Q: What surface does this antibody Fv cover on its target, the molybdopterin synthase sulfur carrier subunit from unclassified Theionarchaea?

Target: MKVKFLGWIASLAGRREMDVAVETPVQLKEILPFSLRERNIIVIVNNKPGSEETVVKDNDHVTLMPVISGG

Starting Fv: VH: EVQLVQSGAEVKKPGESLKISCKGSGYTFNTYVIGWVRQMPGKGLEWMGMINLRINDIRYSPSFQGQVTISADKSITTAYLQWSSLKASDTAMYYCARGLNPGSPYVFGPWGQGTLVTVSS VL: DIVMTQTPLSSPVTLGQPASISCRSSQSLVSLSGNNALSWLQQRPGQPPRLLIYKASTRASGVPDRFSGSGAGTDFTLKISRVEAEDVGVYYCMQDLQVPFTFGGGTKVEIK

Predicted structure:
């Protein structure tokens, strides 16, 4: 499974991407770096909207994006 | 039965290295976090840091950043706490504890039995 | 850093009587999910810490119902409805909302 970190999320994660072996499906929040805990983020899983609770599999592609403030 | 079993007591001299261990059993080791806590003699508890075993992500308390190394070997279900050069002020009891992953909140427990480290000339 | 303040420092209690321990945090412990990131730990003499209460009010498995937690935000209370001899020890509150995770200074419960 591949995770991409965009914008300021990459700075918090300390990397632009991460490869994770997912042997059994798990919720995304179990494989996020500690630095992203308690952060509002936009989650995209396989080009569809998701959340930290989205169940992910080894072949999934996840993108994490900053929340864009209105205005 | 979930258990965290720590390595035995250590008596060391200043300047020596040390690696203590925390072996988990009775649960899927790499689906939780392991935290490390120091208790100096007669004192309270101090959180040192933690490791997310699934992604090998490590977070230190600022007070311990650069002072210790946290690591793990998933193949033997063991987390480690390591010093490259011990000081007398490192004399303390060290505990490991299991936290939920994700940590919303972490909820540290169960705890290991502790490893007493004594550093003296 | 979130400062955790416990009172009292010492709580001598007659067997069978209640004990009450207060914990106050320097800022709210409510997570984005609405949970209070507050735990209560018991440390009996010569033993490791033991989780009693998590999420402010949920008892951990195997913990007797004479232990109860309450409060939210910044003010939390641990109550022991009827203190038994095995309850002697030091009690800590702990926050795990924000790194570094921090503990209260501890409250010693003893039989008088």
């Amino acid at each position: 499974m591949k995770v991409k970190f965009l914008g300021w999320i990459a700075s918090l994660a300390g990397r632009r991407e991460m490869d994770v072996a997912v042997e059994t499906p798990v919720q995304l929040k179990e494989i996020l770096p500690f630095s992203l805990r308690e952060r509002n983020i936009i989650v995209i899983v396989n080009n569809k909207p998701g959340s930290e609770e989205t169940v992910v599999k080894d072949n999934d592609h996840v993108t994490l994006m900053p929340v864009i403030s209105g205005g | 039965e979930v258990q965290l079993v720590q390595s035995g007591a250590e008596v060391k001299k200043p300047g020596e290295s040390l690696k203590i261990s925390c072996k988990g059993s009775g649960y899927t080791f790499n689906t939780y976090v392991i935290g490390w806590v120091r208790q100096m003699p007669g004192k309270g508890l101090e959180w040192m840091g933690m490791i997310n075993l699934r992604i090998n992500d490590i977070r230190y308390s600022p007070s311990f950043q650069g002072q210790v190394t946290i690591s793990a070997d998933k193949s033997i279900t063991t987390a480690y706490l390591q010093w490259s050069s011990l000081k007398a002020s490192d004399t303390a009891m060290y505990y490991c504890a299991r936290g939920l992953n994700p940590g919303s909140p972490y909820v540290f427990g169960p705890w290991g039995q502790g490893t007493l480290v004594t550093v003296s000339s | 850093d979130i400062v955790m303040t416990q009172t009292p420092l010492s709580s001598p209690v007659t067997l069978g009587q209640p004990a009450s321990i207060s914990c106050r945090s320097s800022q709210s412990l409510v997570s984005l999910s609405g949970n209070n990131a507050l735990s209560w730990l018991q440390q009996r003499p010569g033993q490791p810490p033991r989780l009693l209460i998590y999420k402010a009010s949920t008892r951990a498995s195997g913990v007797p119902d004479r232990f109860s937690g309450s409060g939210a935000g910044t003010d939390f209370t641990l109550k022991i409805s009827r203190v038994e001899a095995e309850d002697v020890g030091v009690y800590y509150c702990m926050q795990d909302l924000q790194v570094p995770f921090t503990f209260g200074g501890g409250t010693k419960v003893e039989i008088k």

A: It covers short helical segments and adjoining loops, with VH around target E30, I31, P33 and F34, and VL around R37, E38 and R39. Numbering is sequential along each chain. All structures and binding changes here are computed, not measured.

Q: The first mutant changes R to G at position 59 of VH, which rests against target F34. What happens?

A: It is a better predicted binder and becomes the current lead. Glycine only grazes F34, so arginine's contact seems dispensable, though the contacts don't explain the gain.

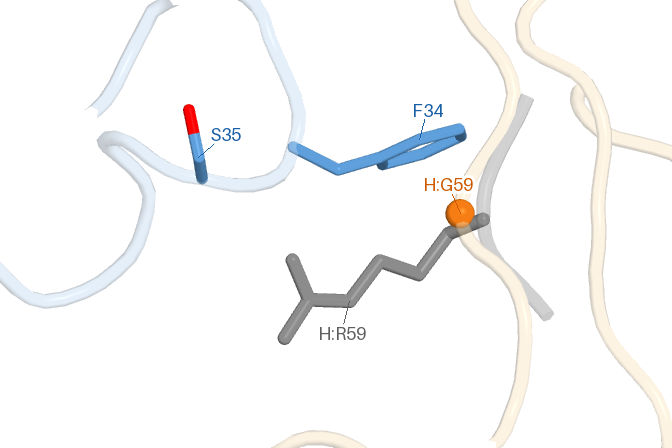
VH R to G at position 59 near target F34 and S35, with the old side chain gray, the new orange and the target blue. Only one of the repeated predictions is pictured each time, with dashes for its possible hydrogen bonds; some don't hold up in repeat predictions, and the text doesn't count them.

Q: What about G to D at position 109 of VH with F to L at position 101 of VL? Neither steadily touches the target.

A: The pair is predicted to be tolerated, and the lead stays. Neither new residue makes steady contact, although VL V99 now meets target F34.

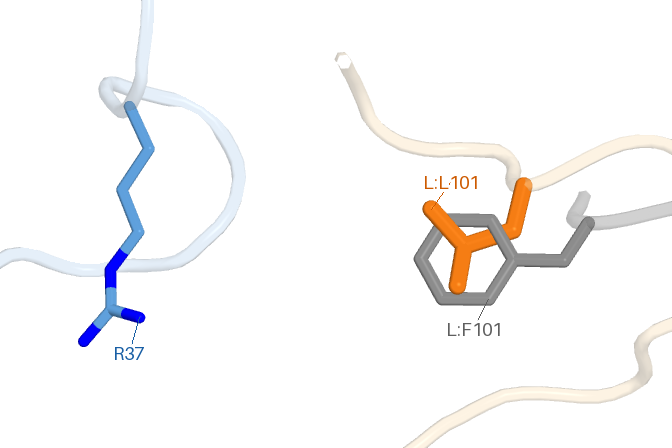
VL F to L at position 101 near target R37.

Q: VH D57 touches target P33 and hydrogen-bonds to the F34 backbone. How does D to I at position 57 fare?

A: It scores far below the current lead, with no reliably modelled pose. Isoleucine's side chain cannot form that hydrogen bond, which may anchor the loop.

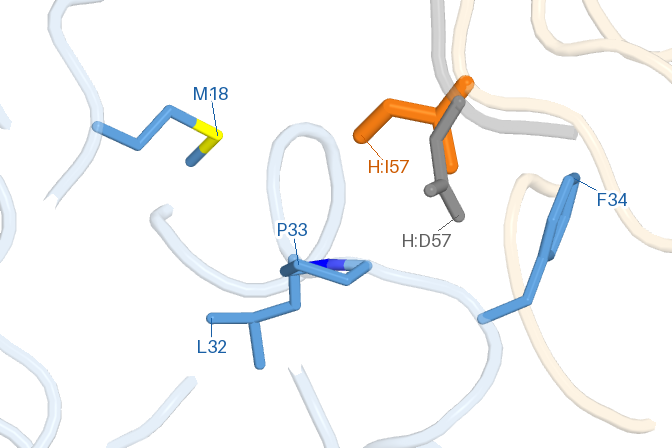
VH D to I at position 57, overlaid on the earlier pose, near target P33 and F34.

Q: And F to L at position 101 of VL alone, where the lead lacks steady contact?

A: It scores level with the lead and is not kept. Leucine makes no steady contact either, while VH N101 loses target E30, P102 loses K29, and I55 gains M18.

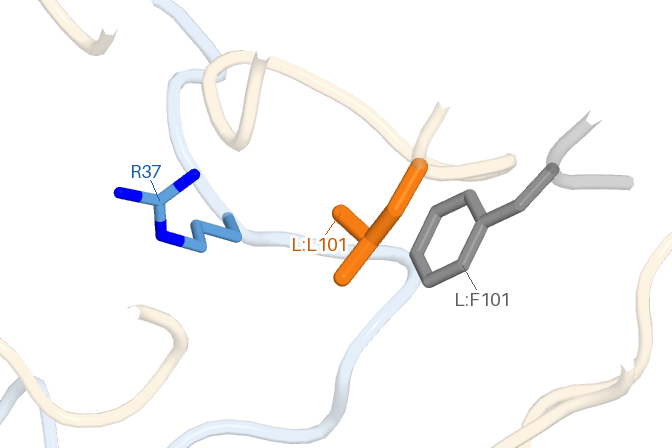
VL F to L at position 101 beside target R37.

Q: Suppose G to R at position 59 of VH, which grazes target F34, accompanies V to A at position 99 of VL, which lacks steady contact?

A: That mutant is a poorer predicted binder. Arginine lies against F34 again, and alanine makes no steady contact. This fits the earlier preference for glycine, but either mutation could be responsible.

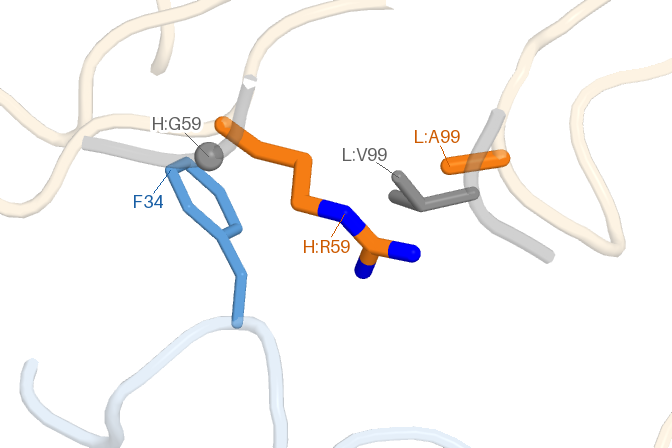
VH G to R at position 59 and VL V to A at position 99 near target F34.

Q: VH R54 forms a salt bridge with target E30 and touches I31. What does R to I at position 54 do?

A: The mutation is predicted to be advantageous and joins the lead. Isoleucine sits against E30 and I31, and VH I55 reaches target M18. Nonpolar packing may be worth more here than a salt bridge competing with water.

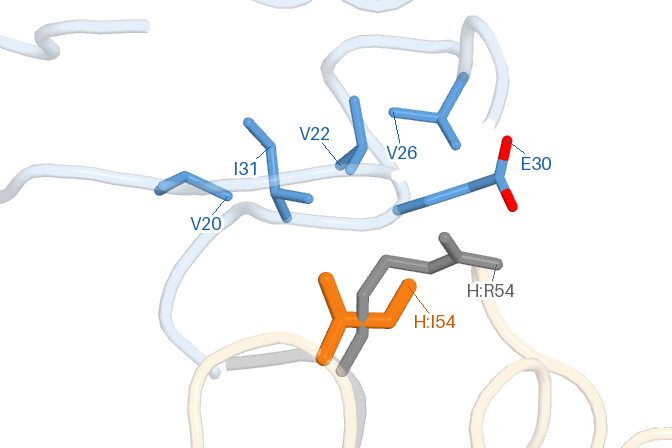
VH R to I at position 54 near target V26, E30 and I31.

Q: VL L32 touches target E38 and R39, and its backbone hydrogen-bonds to E38. What about L to N at position 32?

A: This scores below the current lead. The backbone bond and E38 contact survive, but R39 is lost, perhaps because polar asparagine suits that arginine's hydrocarbon stem less well.

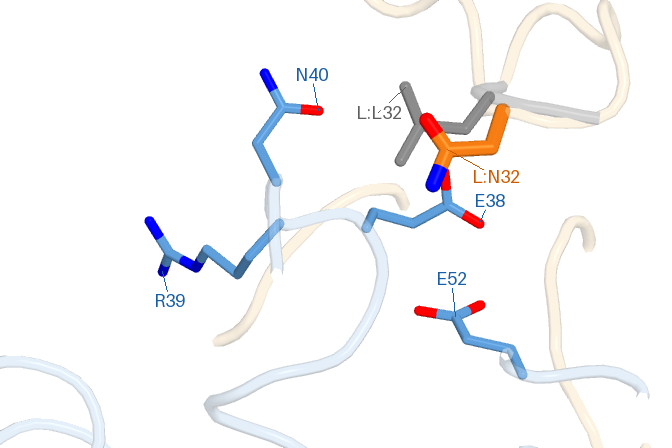
VL L to N at position 32 near target E38, R39 and N40.

Q: How about D to T at position 57 of VH, the residue engaging target P33 and the F34 backbone?

A: It is a far poorer predicted binder, and its placement is uncertain. Polarity alone seems insufficient: threonine lacks aspartate's charge and reach.

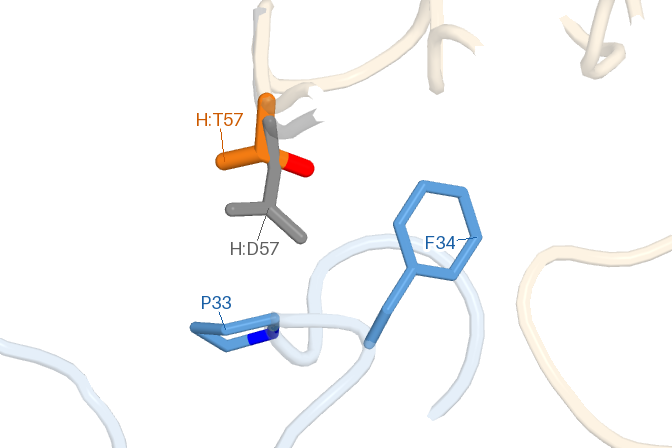
VH D to T at position 57, overlaid on the earlier pose, near target P33 and F34.

Q: VL S31 just brushes target E38. What follows from S to Y at position 31?

A: Predicted binding hardly changes, so the lead stands. Tyrosine lies against E38, but VL L97 loses that contact, and bonds to target R37 rearrange. The gains and losses may cancel.

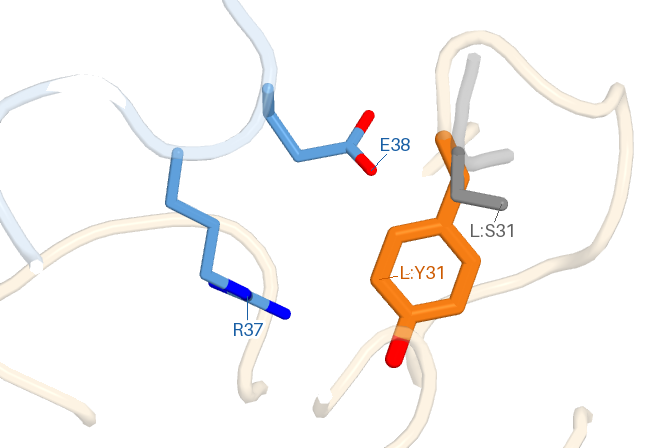
VL S to Y at position 31 near target R37 and E38.

Q: In VH, what about F to K at position 29 with Y to F at position 106? F29 lacks steady contact, while Y106 touches target F34 and hydrogen-bonds to R37.

A: This mutant scores above the current lead and replaces it. VH F106 rests against both target residues, and VH K29 makes no steady contact. Target R37 gains a bond from the VL D96 backbone and loses one from VH N101. The tyrosine hydroxyl appears dispensable, but neither mutation can be credited alone.

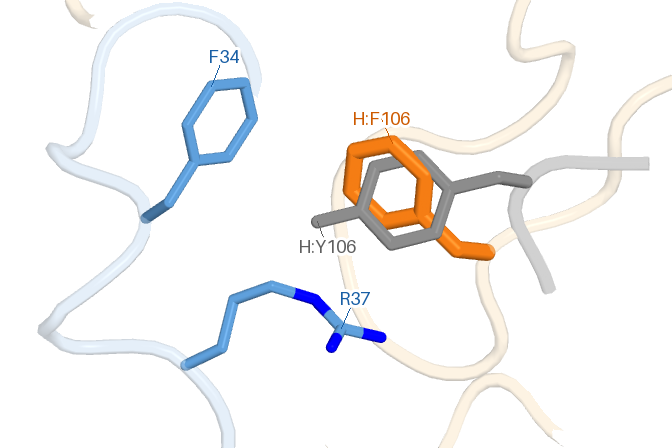
VH Y to F at position 106 near target F34 and R37.

Q: And D to G at position 57 of VH with F to M at position 101 of VL? The aspartate holds target P33 and F34, and the phenylalanine now touches R37.

A: The pair is predicted to be severely damaging, and no dependable pose emerges. Losing aspartate is the likely cause, given its other replacements, though methionine may contribute.

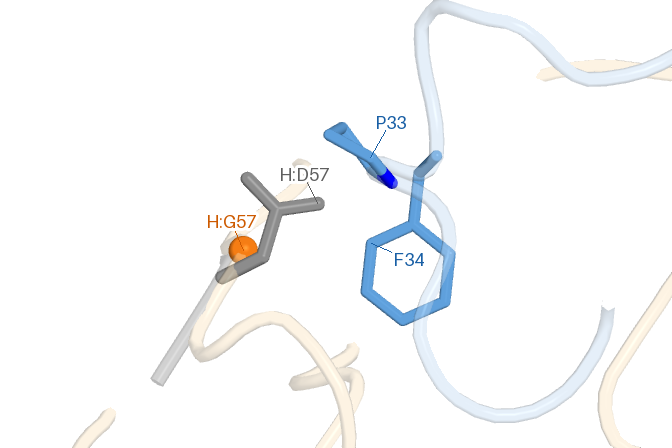
VH D to G at position 57, overlaid on the earlier pose, near target P33 and F34.

Q: What of L to I at position 32 of VL, against target E38 and R39?

A: It scores about the same and is not adopted. Isoleucine keeps both contacts and the backbone bond, suggesting that either branched nonpolar shape fits.

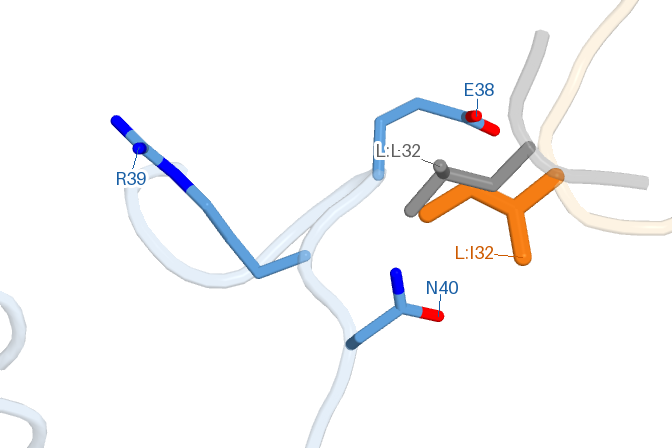
VL L to I at position 32 near target E38, R39 and N40.

Q: VH N30 skims target P25, V26 and E30, and VH G59 skims F34. What if N to P at position 30 comes with G to R at position 59?

A: Together they are predicted to be tolerated, leaving the lead unchanged. Proline has no steady contact, arginine meets F34, and VH S104 gains target R37 and E38. Any cost of arginine therefore seems to depend on context.

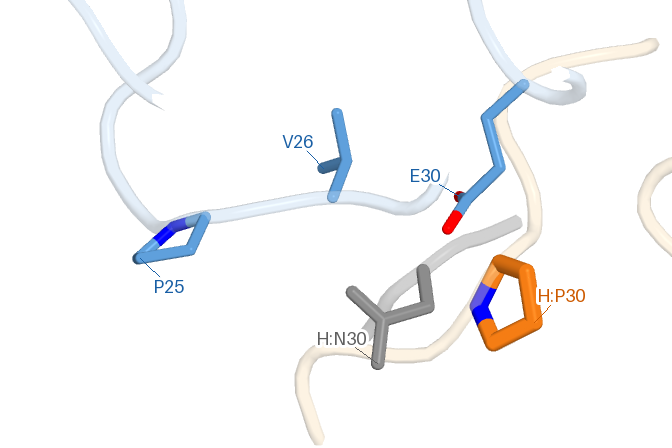
VH N to P at position 30 near target P25, V26 and E30.

Q: How does VH take D to A at position 57 with F to M at position 106? Both old residues engage target F34, with D57 also on P33 and F106 on R37.

A: The mutant scores far below the current lead and cannot be placed confidently. Alanine cannot supply aspartate's hydrogen bond, a plausible cause, but methionine's share is unknown.

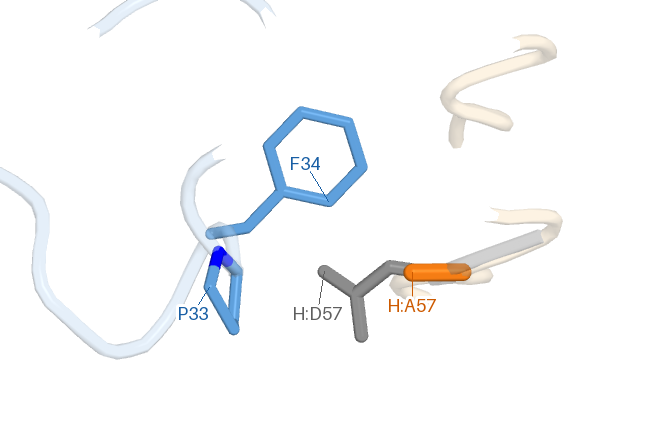
VH D to A at position 57, overlaid on the earlier pose, near target P33 and F34.

Q: What about I to M at position 58 of VH, which grazes target F34, plus L to I at position 32 of VL, on target E38 and R39?

A: It is a comparable predicted binder, so neither is kept. Both positions retain their contacts, consistent with conservative swaps, and VH I55 adds target L32.

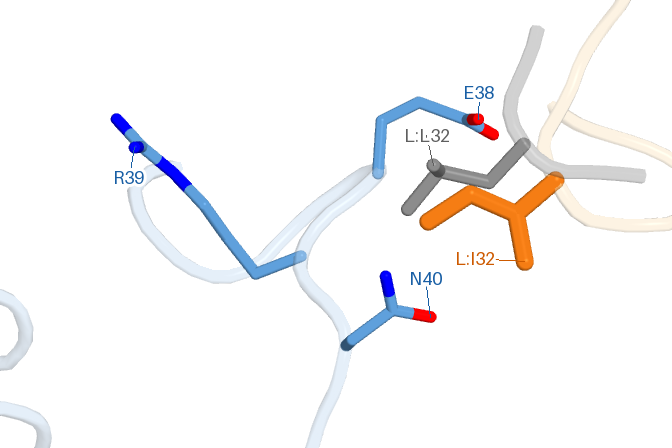
VL L to I at position 32 beside target E38, R39 and N40.

Q: And I to V at position 58 of VH, still grazing target F34, with V to N at position 99 of VL, still without steady contact?

A: This is a better predicted binder and becomes the current lead. Neither position gains contacts, but VH S104 hydrogen-bonds to target R37 and touches E38, and VL D96 forms a salt bridge with R37. The effect may be indirect, and cannot be assigned to either mutation.

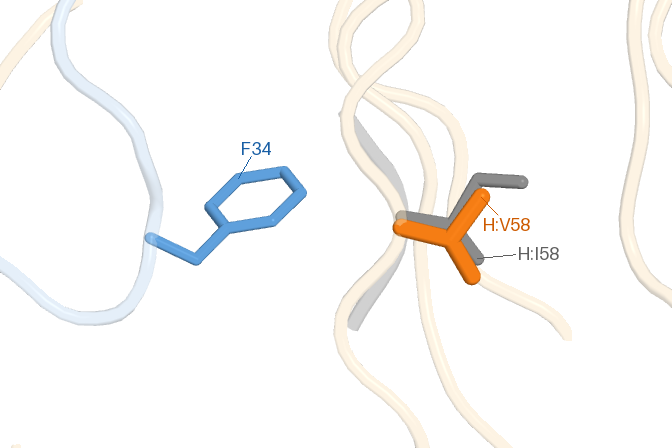
VH I to V at position 58 near target F34.

Q: Which design is best overall?

A: That last mutant, which scores far above the start and has a confidently modelled interface. It carries K29, I54, V58, G59 and F106 in VH, and N99 in VL.

Final Fv: VH: EVQLVQSGAEVKKPGESLKISCKGSGYTKNTYVIGWVRQMPGKGLEWMGMINLIINDVGYSPSFQGQVTISADKSITTAYLQWSSLKASDTAMYYCARGLNPGSPFVFGPWGQGTLVTVSS VL: DIVMTQTPLSSPVTLGQPASISCRSSQSLVSLSGNNALSWLQQRPGQPPRLLIYKASTRASGVPDRFSGSGAGTDFTLKISRVEAEDVGVYYCMQDLQNPFTFGGGTKVEIK

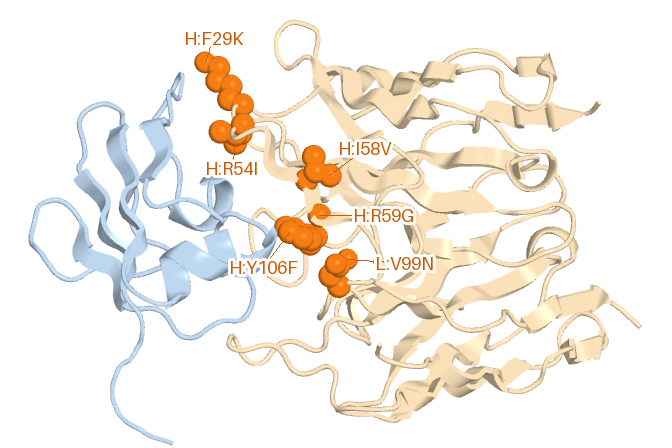
The final complex, with the target pale blue, the binder pale orange and the changed side chains as orange spheres.

Q: What does this target want from a binder?

A: Above all, the predictions favor aspartate at VH 57, bonded to the target F34 backbone. They favor nonpolar packing around it: VH V33, M50 and aromatic F106 on F34, and VH I54 and I55 on the patch around target I31.

Target R37 suits polar partners, namely VH S104, acidic VL D96 and the VL backbone at 96 and 97. Target E38 and R39 suit leucine or isoleucine at VL 32. Glycine serves well at VH 59, though arginine is not always costly.

The predictions argue against replacing VH D57, putting asparagine at VL 32, or keeping arginine at VH 54 merely for its salt bridge.